Engineer: How does a binder grip a surface where oily side chains lie among carboxylates and exposed loop backbone? Covering the oily parts is favourable, but any polar group buried along with them needs a partner to replace water. That is the problem for a nanobody against this site on a polyketide cyclase.

The target sequence is: MSRYGKRKTYEIRRNRWRIFMLNEINWPHDYLPGFTDNFASNEVIVRGINAEETFANLIDTSIWPTYYSNVADVEFDNTEGTKLAPDTRFRFKTFGFPIEAEITEFEAPHDGQPGRLAWHGWAEGDAEHRLDVIHAWLIEDLSEGRVRILTQESQKGKPAAELHEDPKDPMNIGHQEWVRGLAATVLAAHQA

The starting nanobody is: QVQLQESGGGVVGPGGSLRLACAFSGRGARNMLMAWFRQTPGEERDFVAAIDWFGTITSYGDFVEGRFTITRDNAKNTVNLQMNFLKPEDTADYYCAASFNYNIEKAADYWGQGTQVTVSS

Structure prediction before any mutation:
């Protein structure tokens, strides 16, 4: 009895943990985390908001400065709107970089699938200044009225390696502000 | 990690000019926003000017009124503040600062030790 119970108990516990497995960002091969010069991963899980409304607030760049301090001068190349869409080309300033960006993944939450947003970002320059990144988001409804907000960035370039080595941990701290600010903004809209 | 050292402070008469320099070093410093602040005793620091790593000037404090110019020389790892038409109210300790955050006016990650500017009447 106890031998079978231990083995069955382990399998049941392992299956319960698998029930709570989370979706992951799908990385392009050339930006696979661990093989680039810097990687940051930031996450919150909160109750009382949903993935659809969270995604709607993420893609509206006009409100980014209201909940994330390290963003300036968001401009779109050839659209009059402020909302991200498939193939949007835009630019903004962050972490001392003038970033050029192009949307590479855009999937609103639907049919039980997570919302996904990603852009290829770059800063032109010589070997000492150039930066080349993928910044990706995953937003998904979880059980019990929870939402998961995940953002990850994988970076190539000497400036990326130097951000990685800085003891102030600047990108992880900054992006934690971003995910927390987004969640708080959406939650405040529910309470109003 | 990042180190900042100011120089060029001193005593000057009203209407005079001074050029402050900030030598910066350390890994990642070349990719930070750089700024000047000033402070008089017992007061909060006042934002003076900021410049990004490309040498694009991001802003000046309102009190500058076109009298100061910030420049950056990444080959020499320096940031300079040319101050013209100095007034007695420009008397302060001037600090070089560096930040990863584009909103450098509110806070910086690294600070120099400061250099004193005195505009004597």
């Amino acid at each position: 009895m106890s031998r079978y119970g231990k083995r069955k108990t382990y399998e049941i516990r392992r299956n319960r943990w698998r029930i709570f497995m989370l979706n992951e960002i799908n990385w392009p091969h050339d930006y696979l985390p661990g093989f680039t010069d810097n990687f940051a991963s930031n996450e919150v899980i909160v109750r009382g908001i949903n993935a659809e409304e969270t995604f709607a607030n993420l893609i509206d760049t006009s409100i980014w400065p209201t909940y994330y301090s390290n963003v300036a001068d968001v401009e779109f190349d050839n659209t009059e709107g402020t909302k991200l869409a498939p193939d949007t080309r835009f630019r903004f300033k962050t972490f001392g970089f003038p970033i050029e960006a192009e949307i590479t993944e855009f999937e609103a939450p639907h049919d039980g699938q997570p919302g996904r947003l990603a852009w290829h970002g770059w800063a032109e320059g010589d070997a000492e200044h150039r930066l080349d990144v993928i910044h990706a988001w995953l937003i998904e409804d979880l059980s019990e009225g929870r939402v998961r907000i995940l953002t990850q960035e994988s970076q190539k370039g000497k400036p990326a390696a130097e951000l990685h080595e800085d003891p102030k941990d600047p990108m992880n701290i900054g992006h934690q502000e971003w995910v927390r600010g987004l969640a708080a903004t959406v939650l405040a809209a529910h309470q109003a | 990690q990042v180190q900042l050292q100011e120089s060029g402070g001193g005593v000057v008469g009203p209407g005079g000019s001074l050029r402050l320099a900030c030598a910066f070093s350390g890994r990642g410093a070349r990719n930070m926003l750089m700024a000047w602040f000033r402070q008089t005793p017992g007061e909060e620091r006042d934002f003076v000017a900021a410049i990004d790593w490309f040498g694009t000037i991001t802003s000046y404090g309102d009190f500058v009124e076109g009298r100061f110019t910030i420049t950056r020389d990444n080959a020499k790892n320096t940031v300079n503040l040319q101050m013209n038409f100095l007034k007695p109210e420009d008397t302060a300790d001037y600090y070089c600062a560096a930040s990863f955050n584009y909103n450098i006016e509110k806070a910086a990650d690294y600070w120099g030790q400061g250099t004193q500017v005195t505009v004597s009447s």

Analyst: Every structure and binding effect here is a prediction, as none of these binders has been made or assayed. Numbering runs sequentially along each chain and follows no antibody scheme. At the start, the binder's CDR1 faces the target's acidic E128, E162 and E165, CDR2 covers the stretch from G96 to P98, and CDR3 spans the loops around N70 and D166. Each mutant is built on the best design so far, the template.

Engineer: What does N31G do in CDR1?

Analyst: Predicted binding is greatly reduced. The binder's N31 rests against target F97 and P159 and hydrogen-bonds to E162, whereas the glycine mutant has no reliable bound arrangement. Losing the side chain probably costs both the packing and the polar partner, and it may loosen the loop.

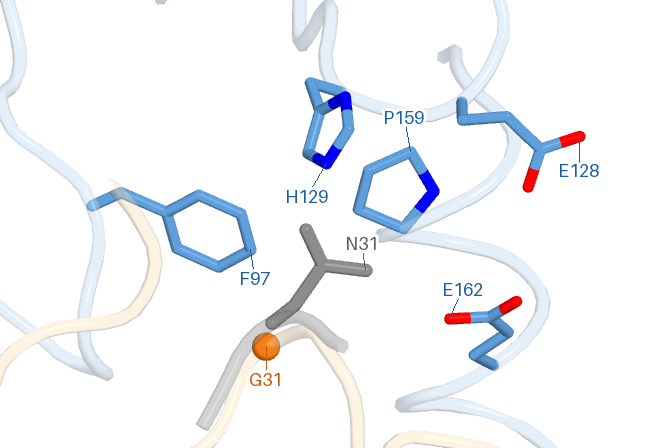
N31G beside target F97, E128, P159 and E162, with the old side chain in gray, the new residue in orange and target residues in blue. Throughout, dashed lines are the polar contacts of just the one model drawn; the text follows the consensus of the predictions, so the two can differ.

Engineer: And W53V in CDR2?

Analyst: The modelled interaction gets stronger, and this mutant becomes the template. Tryptophan touches target G96, F97, P98 and H129 and hydrogen-bonds to the G96 backbone, while valine keeps only the packing against G96. Its neighbours adjust, though: binder F54 reaches target H129, and binder N31 bonds to the backbone of target E128. Binder R30 loses its salt bridge to target E162 but also escapes the like charge of K158. A smaller residue may let the surrounding loops settle better.

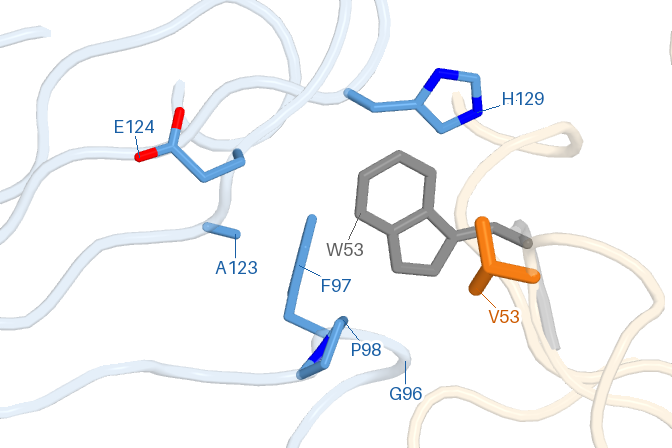
W53V with target G96, F97, P98 and H129.

Engineer: What about D109F in CDR3?

Analyst: It is predicted to destabilize the complex severely. Binder D109 lies against target K168 and bonds to it through its own backbone, but with phenylalanine the binder cannot be placed with confidence. A bulky, oily ring may be a poor substitute for a small polar group beside that lysine.

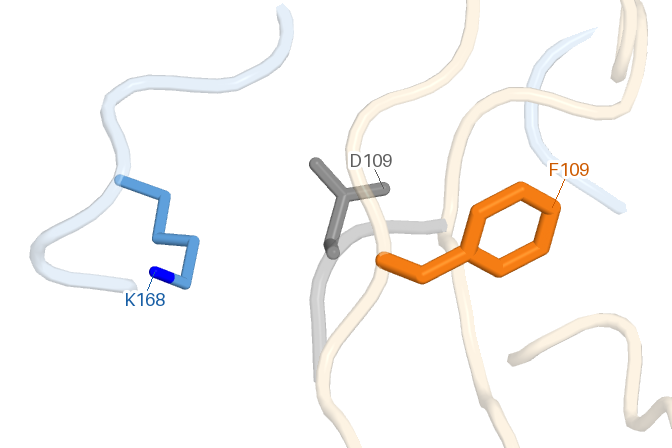
D109F laid onto the template's pose, next to target K168.

Engineer: How does R27L+N31K+F54W+Y102M fare?

Analyst: The predicted effect is strongly negative, and no dependable complex emerges. In the template, binder R27 forms a salt bridge with target E165, binder N31 bonds to target E128 and E162, and binder F54 covers target P98 and H129. Binder Y102 lies across target A72, K93, T94 and G96. With all of these altered together, no single change can take the blame.

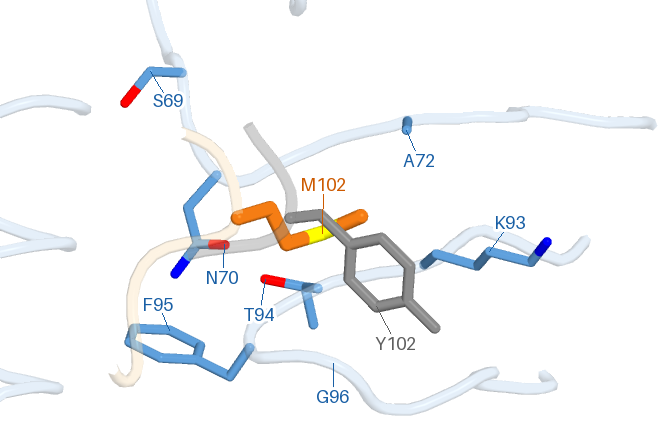
Y102M among target N70, A72, K93, T94 and G96.

Engineer: What happens with Y102N alone?

Analyst: Predicted binding is essentially unchanged, so the template keeps tyrosine. The binder's backbone bond to target N70 survives. Asparagine gives up packing on target A72 and G96, stays against K93 and T94, and adds hydrogen bonds to the backbone of K93 and G96. Polar contacts seem to make up for lost packing, which suggests the ring is dispensable.

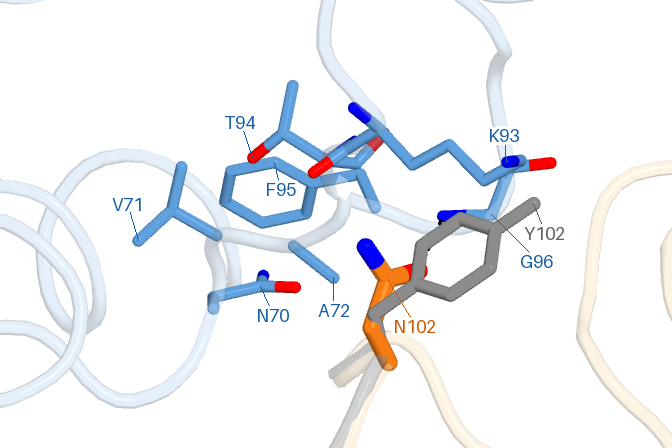
Y102N with target N70, A72, K93, T94 and G96.

Engineer: And N101I, next door?

Analyst: That mutant is predicted to bind far more weakly. Binder N101 hydrogen-bonds to target S69 and leans on N70. Isoleucine's side chain cannot make that bond, and its branching may crowd the loop, although there is no trustworthy bound structure to confirm either idea.

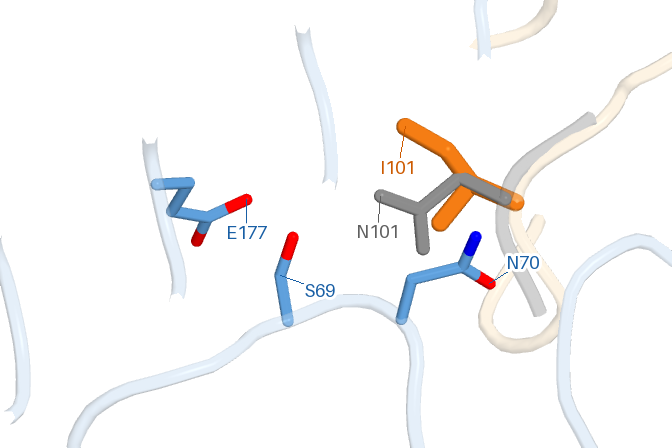
N101I near target S69, N70 and E177.

Engineer: What does Y110D do?

Analyst: The modelled interaction gets much weaker. Binder Y110 hydrogen-bonds to target D166 and lies along K168, and the mutant finds no convincing way to dock. Aspartate is shorter and would bring negative charge toward target D166, plausibly trading a hydrogen bond for repulsion.

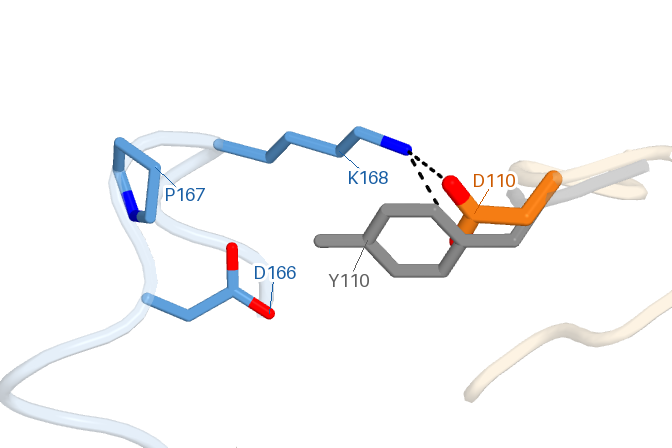
Y110D facing target D166, P167 and K168.

Engineer: Back in CDR1, what about N31V?

Analyst: Predicted binding is sharply reduced, leaving the binder's placement uncertain. Valine is close to asparagine in size and could in principle touch target F97 and P159, but its side chain cannot bond to E162 or the E128 backbone. Filling the space is apparently not enough.

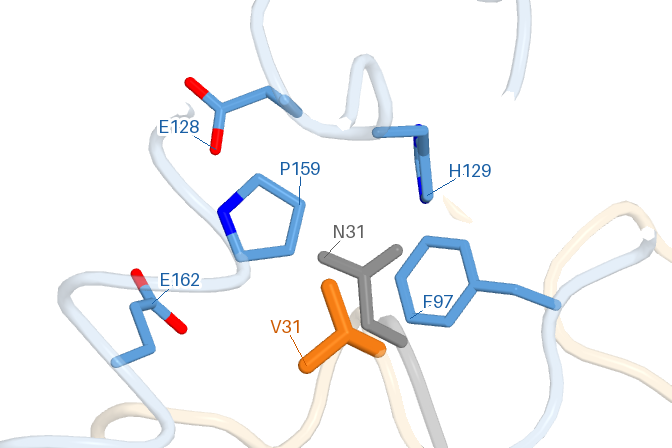
N31V amid target F97, E128, P159 and E162.

Engineer: What comes of N31L+N101Q+Y102W+N103T?

Analyst: The combination is predicted to destabilize the complex greatly, and its bound geometry is unresolved. It removes the polar side chain of binder N31 while reshaping the CDR3 segment that meets target S69, N70 and K93. The change at 31 is a reasonable suspect given valine's result, but its share cannot be separated out.

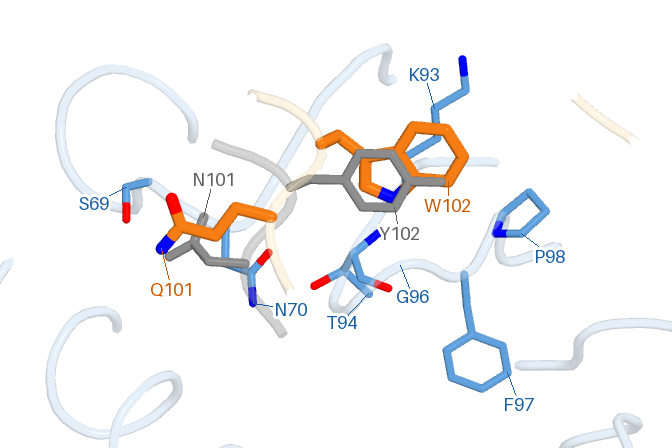
Y102W and N101Q with target S69, N70, K93, T94 and G96.

Engineer: How about Y102I?

Analyst: Predicted binding is improved, and I102 joins V53 in the template. Isoleucine keeps the backbone bond to target N70 and the contact with A72 and K93, while the rest of its packing shifts from T94 and G96 to N70 and V71. Binder N103 also gains a bond to the backbone of target S69. A compact hydrophobic side chain seems to seat CDR3 more snugly against this loop.

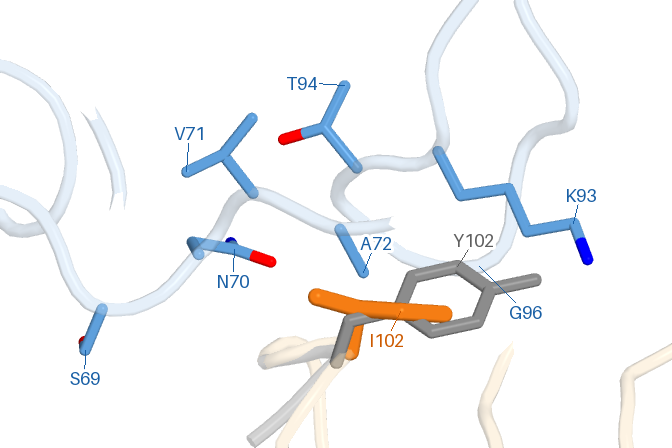
Y102I beside target S69, N70, V71, A72 and K93.

Engineer: What is the effect of G28R+F54W+I102W+Y110E?

Analyst: This mutant is predicted to bind much more weakly, with no credible docked structure. Binder G28 only grazes target E162, but the other changes disturb packing on target P98 and H129, the fit around V71, and the bond to D166. Glutamate at binder position 110 may repeat the charge problem suggested for aspartate, though nothing here isolates it.

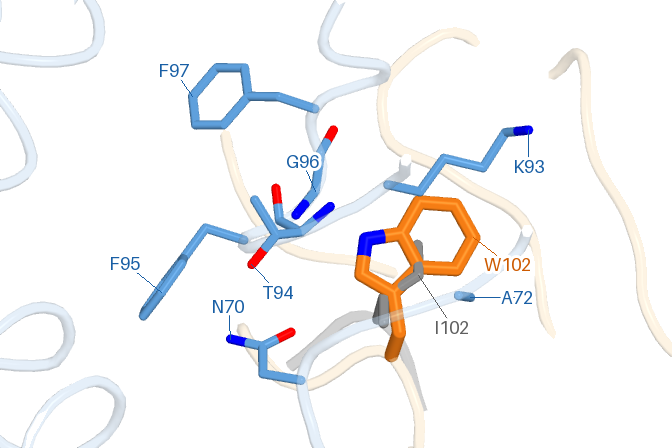
I102W with target N70, A72, K93, T94 and F95.

Engineer: And N103R?

Analyst: Predicted binding stays about the same, and the template retains N103. Arginine preserves the bond to the backbone of target S69, packs against that residue and reaches the backbone of P65. The added contacts may only repay the cost of ordering a long, flexible side chain.

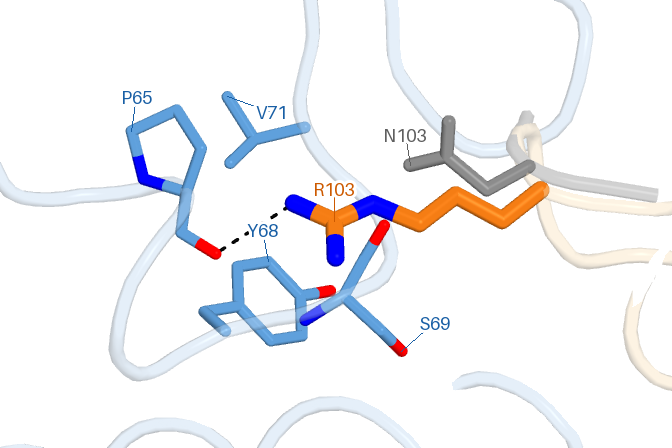
N103R alongside target P65, Y68, S69 and V71.

Engineer: What does N101H do?

Analyst: The predicted effect is negative. Histidine still bonds to target S69 and touches N70, and it adds packing on S69, so its own contacts don't explain the decline. The cost may lie nearby: binder N103 loses its bond to the target S69 backbone, and binder I102 slides from target K93 to T94.

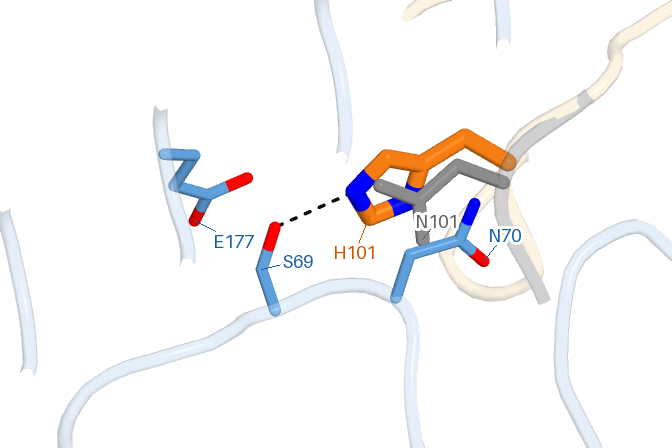
N101H next to target S69, N70 and E177.

Engineer: How does N31R turn out?

Analyst: The modelled interaction gets far weaker. Locally it looks reasonable, since arginine keeps the packing on target F97 and P159 and the bond to the E128 backbone, and it forms a salt bridge with E162. However, binder R27 stops packing on target E165, binder F54 leaves target H129, and binder N103 loses its bond to target S69. Accommodating the longer side chain may disturb the wider interface.

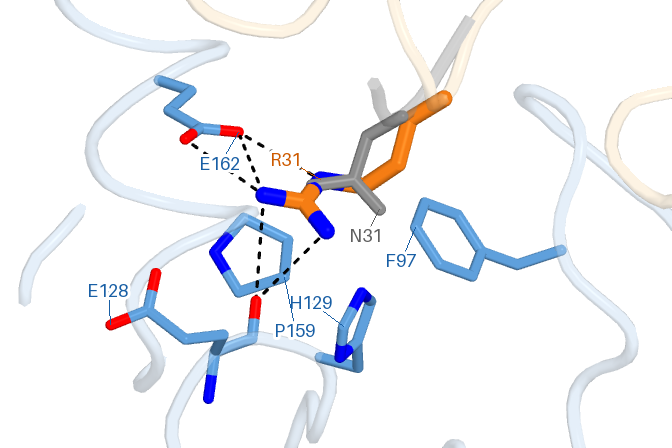
N31R with target F97, E128, H129, P159 and E162.

Engineer: What about F100V in CDR3?

Analyst: Predicted binding is reduced by a wide margin. Binder F100 sits against target F95, L163, D166 and P170. Valine keeps the backbone bond to target N70 and still touches F95 and P170, but it falls short of L163 and D166, and binder I102 again shifts from target K93 to T94. This largely hydrophobic patch probably needs a bigger side chain.

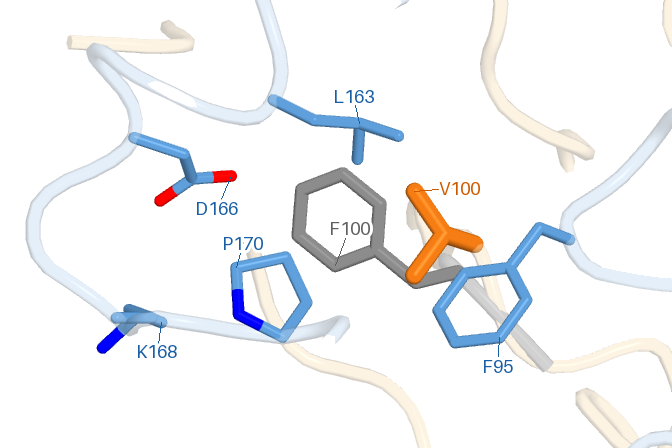
F100V among target F95, L163, D166 and P170.

Engineer: And F100W+N101H+A107Y+D109S?

Analyst: Together these changes are predicted to stabilize the complex, and all are carried into the template. Binder W100 gives up target F95 and the backbone bond to N70, but it keeps L163 and P170, reaches F97 and E162, and hydrogen-bonds to D166. An indole suits such a mixed patch, offering a broad face and an NH donor. Binder H101 bonds to target S69, and binder Y107 packs there too, where alanine has no lasting contact. Binder S109 stays against target K168.

Elsewhere, binder R30 and Y110 gain packing on target E128 and D166 respectively, while binder N103 loses its bond to target S69. No single change can be credited. Since N101H is unfavourable alone, it is either helped or outweighed by the others.

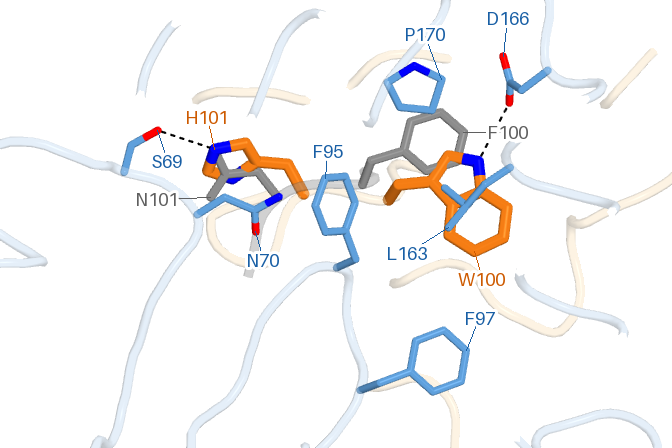
F100W and N101H with target S69, N70, F97, L163, D166 and P170.

Engineer: Which design is best overall?

Analyst: The one carrying W53V+F100W+N101H+Y102I+A107Y+D109S. It is predicted to bind far more tightly than the starting nanobody, and its interface is modelled with confidence.

Its sequence is: QVQLQESGGGVVGPGGSLRLACAFSGRGARNMLMAWFRQTPGEERDFVAAIDVFGTITSYGDFVEGRFTITRDNAKNTVNLQMNFLKPEDTADYYCAASWHINIEKYASYWGQGTQVTVSS

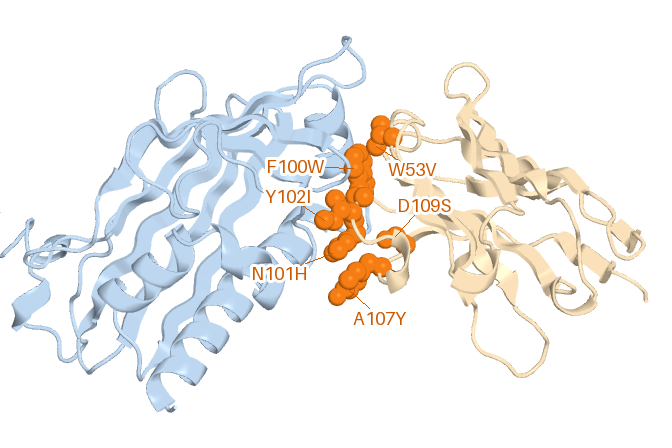
The whole final complex, with the target in pale blue, the binder in pale orange and the side chains that differ from the start as orange spheres.

Engineer: So what does this target want from a binder?

Analyst: The predictions favour a large aromatic at binder position 100, against target L163 and P170, and compact hydrophobic residues at binder positions 53 and 102, against target G96 and the N70 loop respectively. They favour asparagine at binder position 31, bonding to target E162 and the E128 backbone, and tyrosine at binder position 110, bonding to target D166. Binder position 101 appears to need a hydrogen bond to target S69, with asparagine preferred among the single changes and histidine supported only alongside W100, Y107 and S109. The best design also keeps binder R27 and R30 paired with target E165 and E128, and binder F54 on target P98 and H129.

On the binder, the predictions argue against glycine, valine or arginine at 31, a small residue at 100, isoleucine at 101, phenylalanine at 109 and an acid at 110. Above all, they favour side chains that fit without unsettling their neighbours, since an extra salt bridge or hydrogen bond does not by itself improve predicted binding.